# Designing a nanobody against a lipocalin-like protein

The target is a lipocalin-like domain-containing protein from Flaviaesturariibacter, and the sequence used may be just one domain of it. The site lies mostly on beta strands, with a few neighbouring loop residues, and mixes aromatic, polar and charged side chains.

Target sequence: MRHSFLYRTTLLALLMGLGFSCKKSDATEGPVNVGGYLESGNWRVSSFRDSGQDETAHFSGYTFTFAANGAVVATNTVTTATGYWGSGIDDGVSKVHLFFQTPPDFQDLNDDWDVRNASVTRIELADSSGGGSGVDVLVLERD

Starting nanobody sequence: QVQLQESGGGLVQAGGSLRLSCAASGNISEIKTMGWYRQAPGKEREFVAAIFRSGFTVYADSVKGRFTISRDNAKNTVYLQMNSLKPEDTAVYYCASRPLGYWGQGTQVTVSS

Backbone model:
Amino acid sequence: MRHSFLYRTTLLALLMGLGFSCKKSDATEGPVNVGGYLESGNWRVSSFRDSGQDETAHFSGYTFTFAANGAVVATNTVTTATGYWGSGIDDGVSKVHLFFQTPPDFQDLNDDWDVRNASVTRIELADSSGGGSGVDVLVLERD
Amino acid sequence: QVQLQESGGGLVQAGGSLRLSCAASGNISEIKTMGWYRQAPGKEREFVAAIFRSGFTVYADSVKGRFTISRDNAKNTVYLQMNSLKPEDTAVYYCASRPLGYWGQGTQVTVSS
């Protein structure tokens, strides 16, 4: 399996990067599997609303790294939380799954999240349950 | 309201296998994950395995490679196949669903040496 030959062979197709100046890819196309975005950088929680409460501050200072093998690690200068993640498309909806056991505040992130908007720098996730149980939102931004 | 009913527990020799079932009924459309927890006498309840509505699975390190969680969507039933059982797997096994935190009544698994 070759992992890098594709880009080496297309260098001459360089269109003058300027011509593209495209900002972000789009949330307007069909569902995007956001796993590649998550794997390609470090992320922070920029907003988290859980059961009507803003809990963003619980994750202040944590940097999240999403590994291709399904591990996710969140660390600040003192504590490291480890968990599992995955992404995929289910019935036309792009999804991200998170599962942490410790520390307790991280269990609030555990869910099978719907991707509402996504770009290489920002992913907005929402709880797919709907109904009267309230709407949870988790926004991840790339560092 | 969700009801969870476990079955399949019992007595088994070390090295043997058991398959647990958890049937969910009621307002099951709100369930995001179903899974298994266990509690041995004198110990805190601990996580065993979970399966998300999308099919993604998670396992505790102590059971990886020996236990398999699976789901039959048509029957709203989750299964835990437990292979290579050890005496330390002896516990009451509880089915649980999230986010609402419903629990079954538990089923005893006893692994004799």

Residues are numbered sequentially along each chain, without an antibody numbering scheme. All structures and outcomes here are computed predictions, untested by experiment. Each variant is made from the working design, the best so far, and compared with it. The starting nanobody has no reliable modelled position on the target.

## CDR1 and CDR2 at the target's strands

What does T33I do in CDR1? It is predicted to strengthen binding greatly. The nanobody now settles into a defined position, with its Ile33 against the target's Phe99 and Asn110. Replacing threonine's hydroxyl with more hydrocarbon probably gives the target's aromatic ring a better partner. This variant becomes the working design.

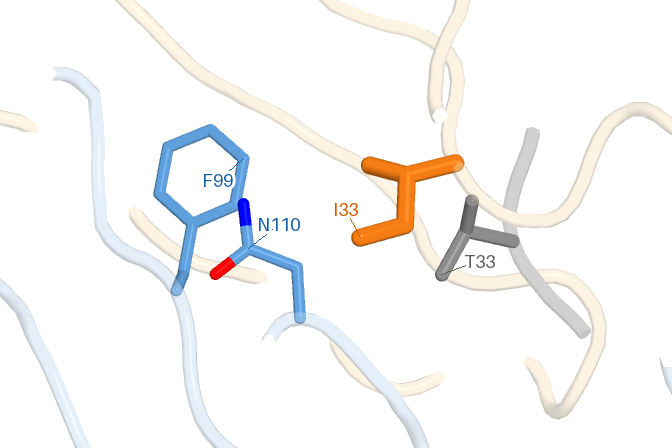
T33I beside the target's Phe99 and Asn110, with the old side chain gray, the new one orange and target residues blue. In every panel, a dashed line is a polar contact in that particular model; only those that persist from model to model count as bonds in the text.

How does A50Y, in CDR2, compare? The variant is expected to be a much weaker binder. The nanobody's Ala50 touches the target's Phe99, and with tyrosine there the model finds no dependable arrangement. A space that suits a methyl group probably cannot hold a ring, so alanine stays.

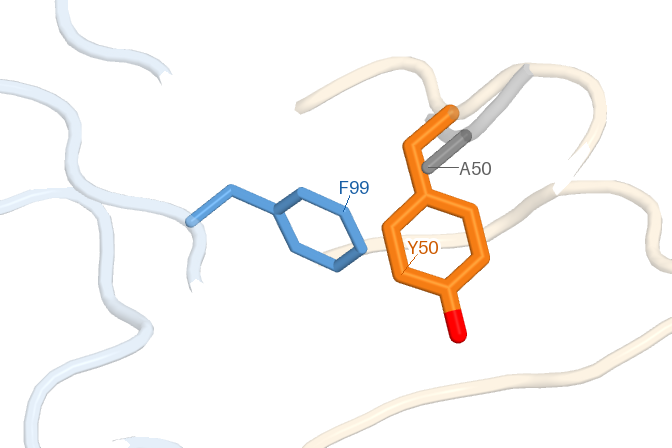
A50Y next to the target's Phe99.

What about adding a hydroxyl with F52Y? It is predicted to weaken binding. The nanobody's Phe52 lies against the target's His97, Phe99, Asp111 and Asp112. Tyrosine gains a hydrogen bond to the backbone of the target's Leu98 but loses touch with Phe99. The new bond apparently does not repay the lost aromatic packing, and phenylalanine is kept.

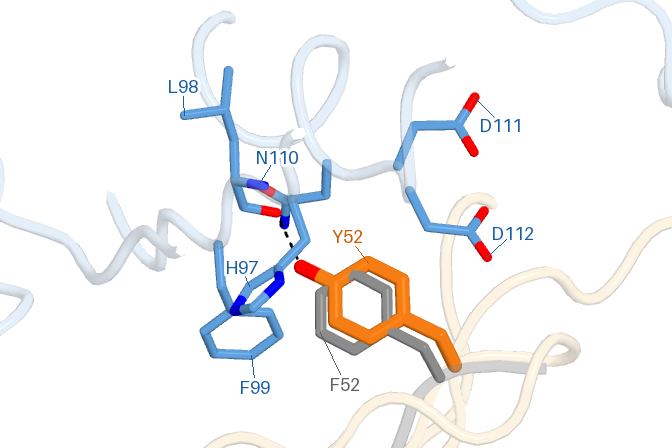
F52Y among the target's His97, Leu98, Phe99, Asn110, Asp111 and Asp112.

Does one extra carbon matter in V58I? This mutation is expected to help, and it is carried forward. Both side chains contact the target's Tyr84 and Phe99, but isoleucine may fill the space beside these rings more fully. Nearby, the nanobody's Phe52 picks up the target's Leu98, while its Ser54 loses a hydrogen bond to the target's Asp112.

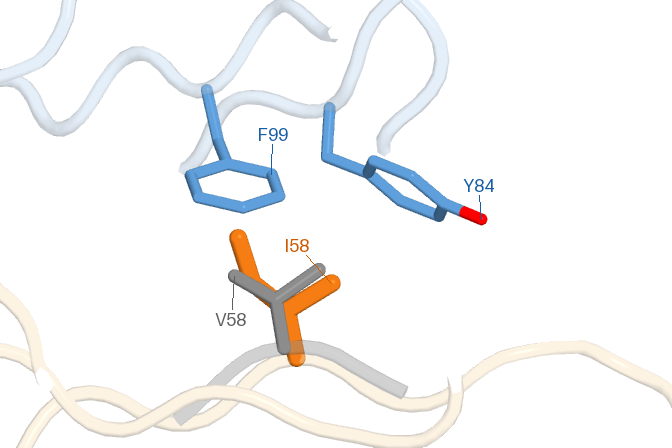
V58I with the target's Tyr84 and Phe99.

And what follows from S54T? The variant is predicted to bind better and becomes the working design. Threonine keeps serine's hydrogen bond to the target's His97 and its packing on Asp112, and also reaches Asp90. A backbone hydrogen bond to Asp112 goes, as does the contact between the nanobody's Phe52 and the target's Leu98. The likely benefit is a methyl group added without giving up the hydroxyl.

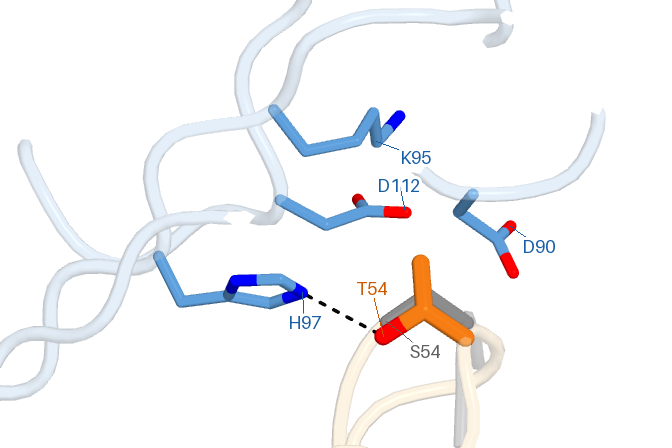
S54T near the target's Asp90, Lys95, His97 and Asp112.

## Around CDR3 and along CDR2

What is the effect of P99N in CDR3? Predicted binding is about the same. Neither proline nor asparagine at this nanobody position makes a lasting contact with the target, which probably explains the indifference. The working design is unchanged.

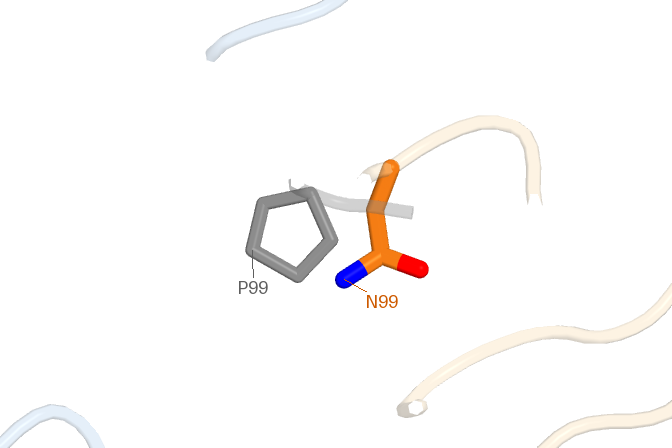
P99N, with no target residue close enough to draw.

How does the nanobody respond to F52L? This mutation is predicted to destabilize the complex severely and is dropped. Where phenylalanine spans the target's His97, Phe99, Asp111 and Asp112, leucine leaves the nanobody without a convincing placement. Taken with the tyrosine result, this suggests that the position needs a flat, unsubstituted ring, and that being hydrophobic is not enough.

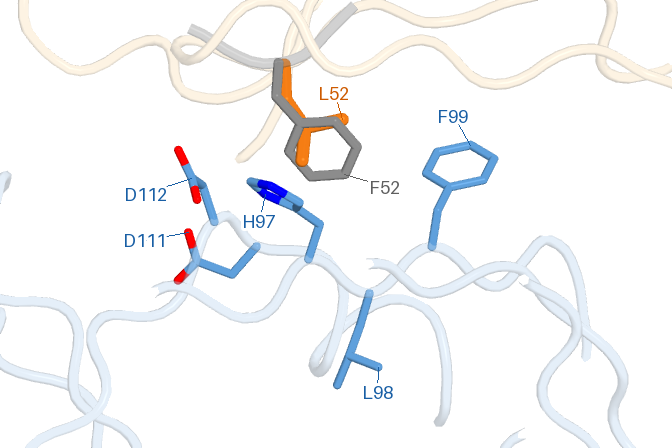
F52L with the target's His97, Leu98, Phe99, Asp111 and Asp112.

Where does T57A lead? It makes little difference to predicted binding and is not adopted. Neither side chain holds a contact with the target, although both neighbours in CDR2 do. The nanobody's Phe52 gains a contact with the target's Leu98, and its Arg98 one with the target's Phe99, to no clear benefit.

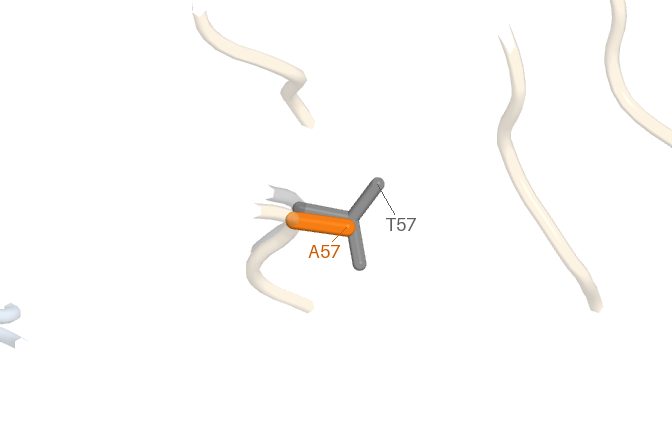
T57A, with no target residue near enough to be shown.

What happens with E30D+R98V+P99N, spanning CDR1 and CDR3? This variant is expected to be a stronger binder, and all three mutations are carried forward. The nanobody's Glu30 touches the target's Gly130, whereas Asp30 has no steady partner. Its Arg98 packs against and hydrogen-bonds to the target's Gln107, whereas Val98 rests on the target's Phe99. The nanobody's Asn99 still makes no lasting contact.

More hydrophobic cover for the target's Phe99 is a plausible explanation, especially as P99N alone is neutral. Neither of the other mutations is tested singly, however, so the credit cannot be assigned.

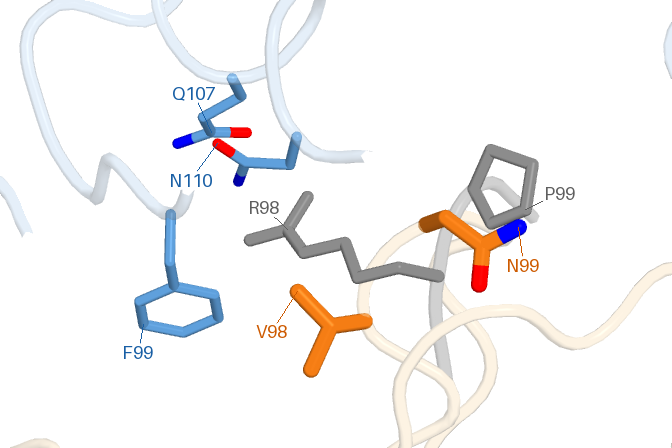
R98V+P99N with the target's Phe99, Gln107 and Asn110.

## Charged and aromatic surfaces of the site

What comes of I33V+F52D+R53G? The combination is predicted to bind far worse and is discarded. No reliable complex emerges. In the working design, the nanobody's Ile33 and Phe52 both touch the target's Phe99, and its Arg53 forms salt bridges with the target's Asp111, Asp112 and Asp127, plus a hydrogen bond to Ser129. The variant trims the packing, removes the positive charge and puts a carboxylate near acidic residues. Any of these could contribute.

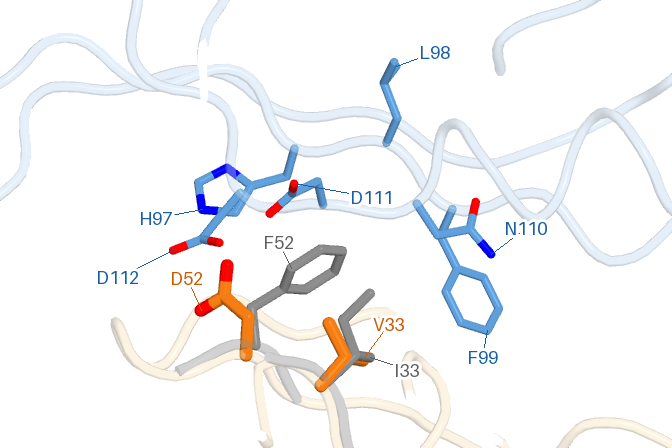
I33V+F52D laid onto the earlier design's pose, with the target's His97, Leu98, Phe99, Asn110, Asp111 and Asp112.

How does K32Q+T54A+I58F fare? It is expected to hurt badly, so the working design stands. The model cannot place this variant with confidence. Glutamine cannot reproduce the salt bridges from the nanobody's Lys32 to the target's Asp111 and Asp127, and alanine lacks the hydroxyl that bonds to the target's His97. Phenylalanine may also crowd the target's Tyr84 and Phe99. These effects cannot be separated here.

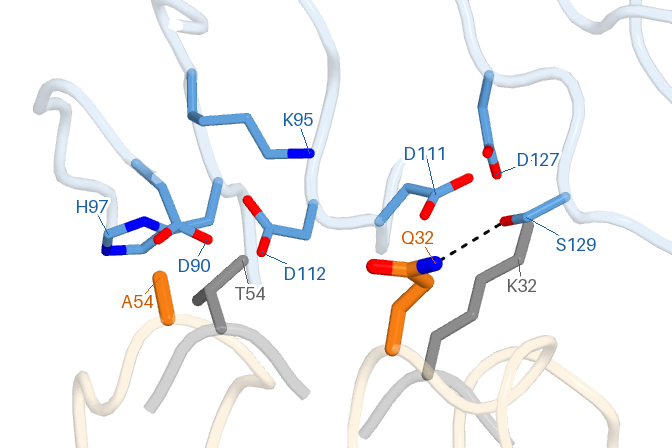
K32Q+T54A with the target's Asp90, Lys95, His97, Asp111, Asp112, Asp127 and Ser129.

What does T54I do by itself? It is predicted to weaken binding sharply and is set aside. The nanobody's Thr54 packs on the target's Asp90, His97 and Asp112 and hydrogen-bonds to His97, while isoleucine only grazes His97 and Asp112. The whole nanobody shifts: its Arg53 loses both packing and a salt bridge with Asp112, and its Lys32 moves its packing from Asp111 to Asp112. Since serine and threonine both bond to His97, this polar pocket seems to favor a small side chain with a hydroxyl.

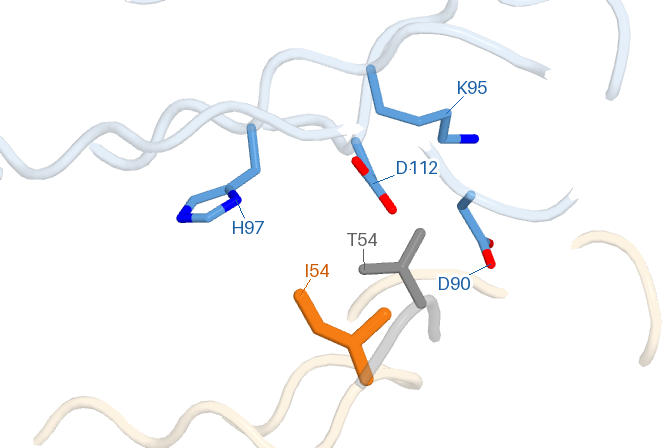
T54I beside the target's Asp90, Lys95, His97 and Asp112.

And if the mutation is I33F? A much weaker binder is expected, and isoleucine remains. Phenylalanine touches the same target residues, Phe99 and Asn110, but the nanobody's Arg53 stops packing on the target's Asp112 and its Val98 loses the target's Phe99. The larger ring may keep its own contacts at its neighbours' expense. With threonine apparently too small or too polar, a medium aliphatic side chain looks the best fit.

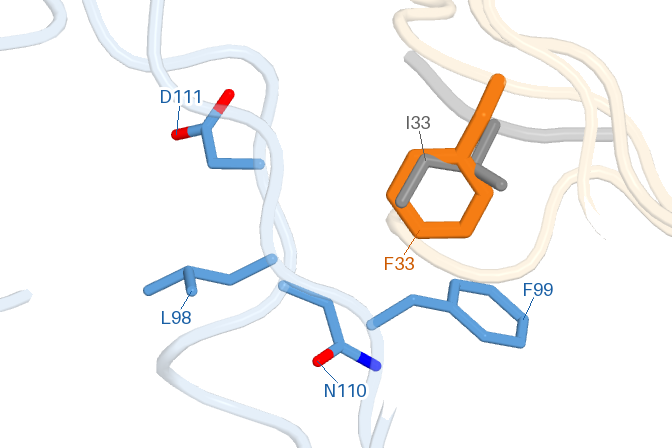
I33F with the target's Leu98, Phe99, Asn110 and Asp111.

What is the result of K32Q+R53Q+I58H? The trio is predicted to destabilize the complex greatly and is not kept. The nanobody has no well-defined position. It has lost both positive charges facing the target's Asp111, Asp112 and Asp127, and a polar ring replaces the isoleucine against the target's Tyr84 and Phe99. Losing the salt bridges is a plausible cause, but the histidine may share the blame.

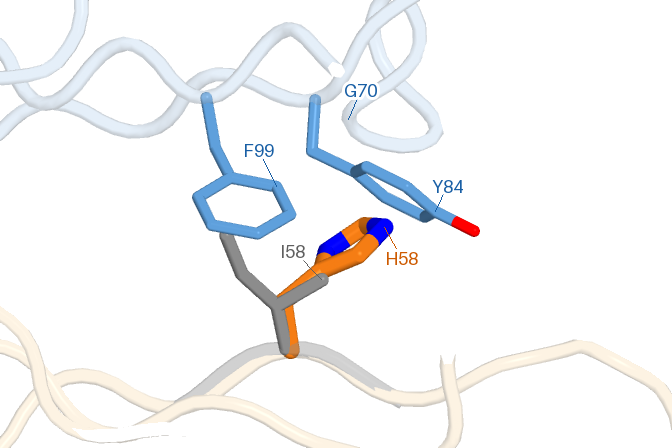
I58H laid onto the earlier design's pose, with the target's Gly70, Tyr84 and Phe99.

What does F56L change in CDR2? The variant is predicted to bind much worse, so phenylalanine stays. The nanobody's Phe56 covers the target's Trp85, Gly86 and His97, while leucine reaches only His97. Glycine has no side chain and leaves the strand's backbone exposed, a surface that a broad ring probably covers better than a branched chain.

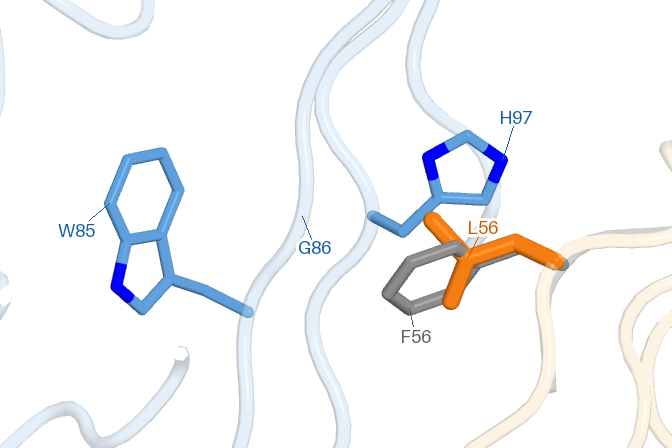
F56L against the target's Trp85, Gly86 and His97.

What about K32L in CDR1? This mutation is expected to hurt considerably and is not adopted. The nanobody's Lys32 packs on the target's Asp111 and forms salt bridges with Asp111 and Asp127. Leucine merely brushes those two, along with Asp112 and Ser129. As a single mutation, it supports the inference that this acidic patch needs a positive partner.

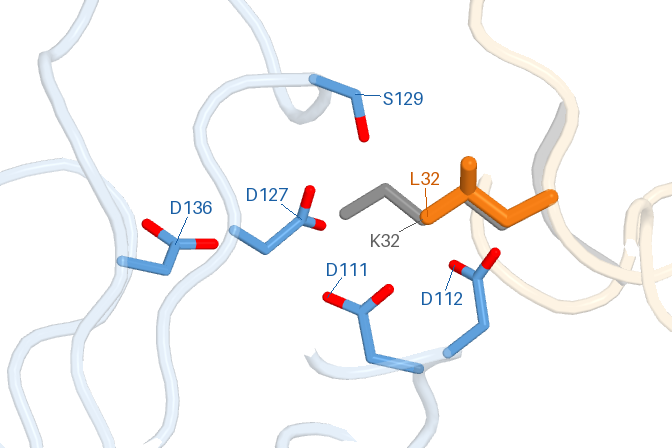
K32L facing the target's Asp111, Asp112, Asp127, Ser129 and Asp136.

## The whole interface

The best design overall carries E30D+T33I+S54T+V58I+R98V+P99N. It is predicted to bind far better than the starting nanobody, and its interface is modelled with confidence.

Final nanobody sequence: QVQLQESGGGLVQAGGSLRLSCAASGNISDIKIMGWYRQAPGKEREFVAAIFRTGFTIYADSVKGRFTISRDNAKNTVYLQMNSLKPEDTAVYYCASVNLGYWGQGTQVTVSS

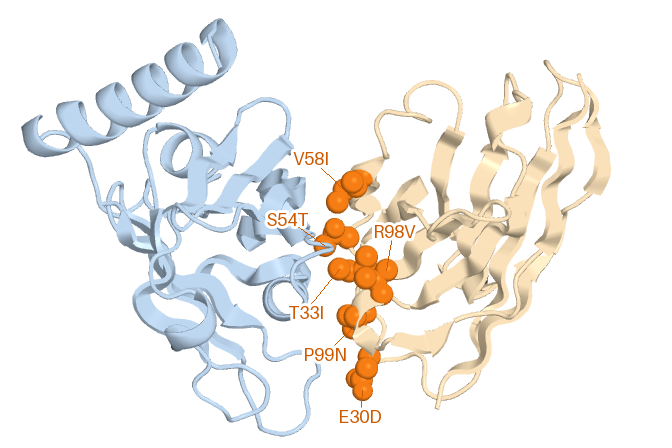
The whole final complex, with the target pale blue, the nanobody pale orange and side chains that differ from the start shown as orange spheres.

The predictions favor a close-fitting hydrophobic cluster around the target's Phe99. The nanobody supplies isoleucine at 33, a small alanine at 50, phenylalanine at 52 and isoleucine at 58, which also meets the target's Tyr84. Its Val98 and framework Phe47 join the cluster, though neither is tested alone, and Phe47 also reaches the target's Tyr84 and Gln101.

Beside the target's His97, the predictions favor phenylalanine at nanobody position 56, extending over the target's Trp85 and Gly86, and threonine at 54 to provide a hydrogen bond. They also favor positive side chains opposite the target's Asp111, Asp112 and Asp127. The case for the nanobody's Lys32 is direct, while that for its Arg53 rests on contacts and combined mutations. Nanobody positions 57 and 99 tolerate the substitutions tried.

The changes to avoid in the nanobody, by these predictions, are bulky rings at 33 or 50, leucine in place of the rings at 52 or 56, tyrosine at 52, a purely hydrophobic side chain at 54, and loss of positive charge facing the acidic patch.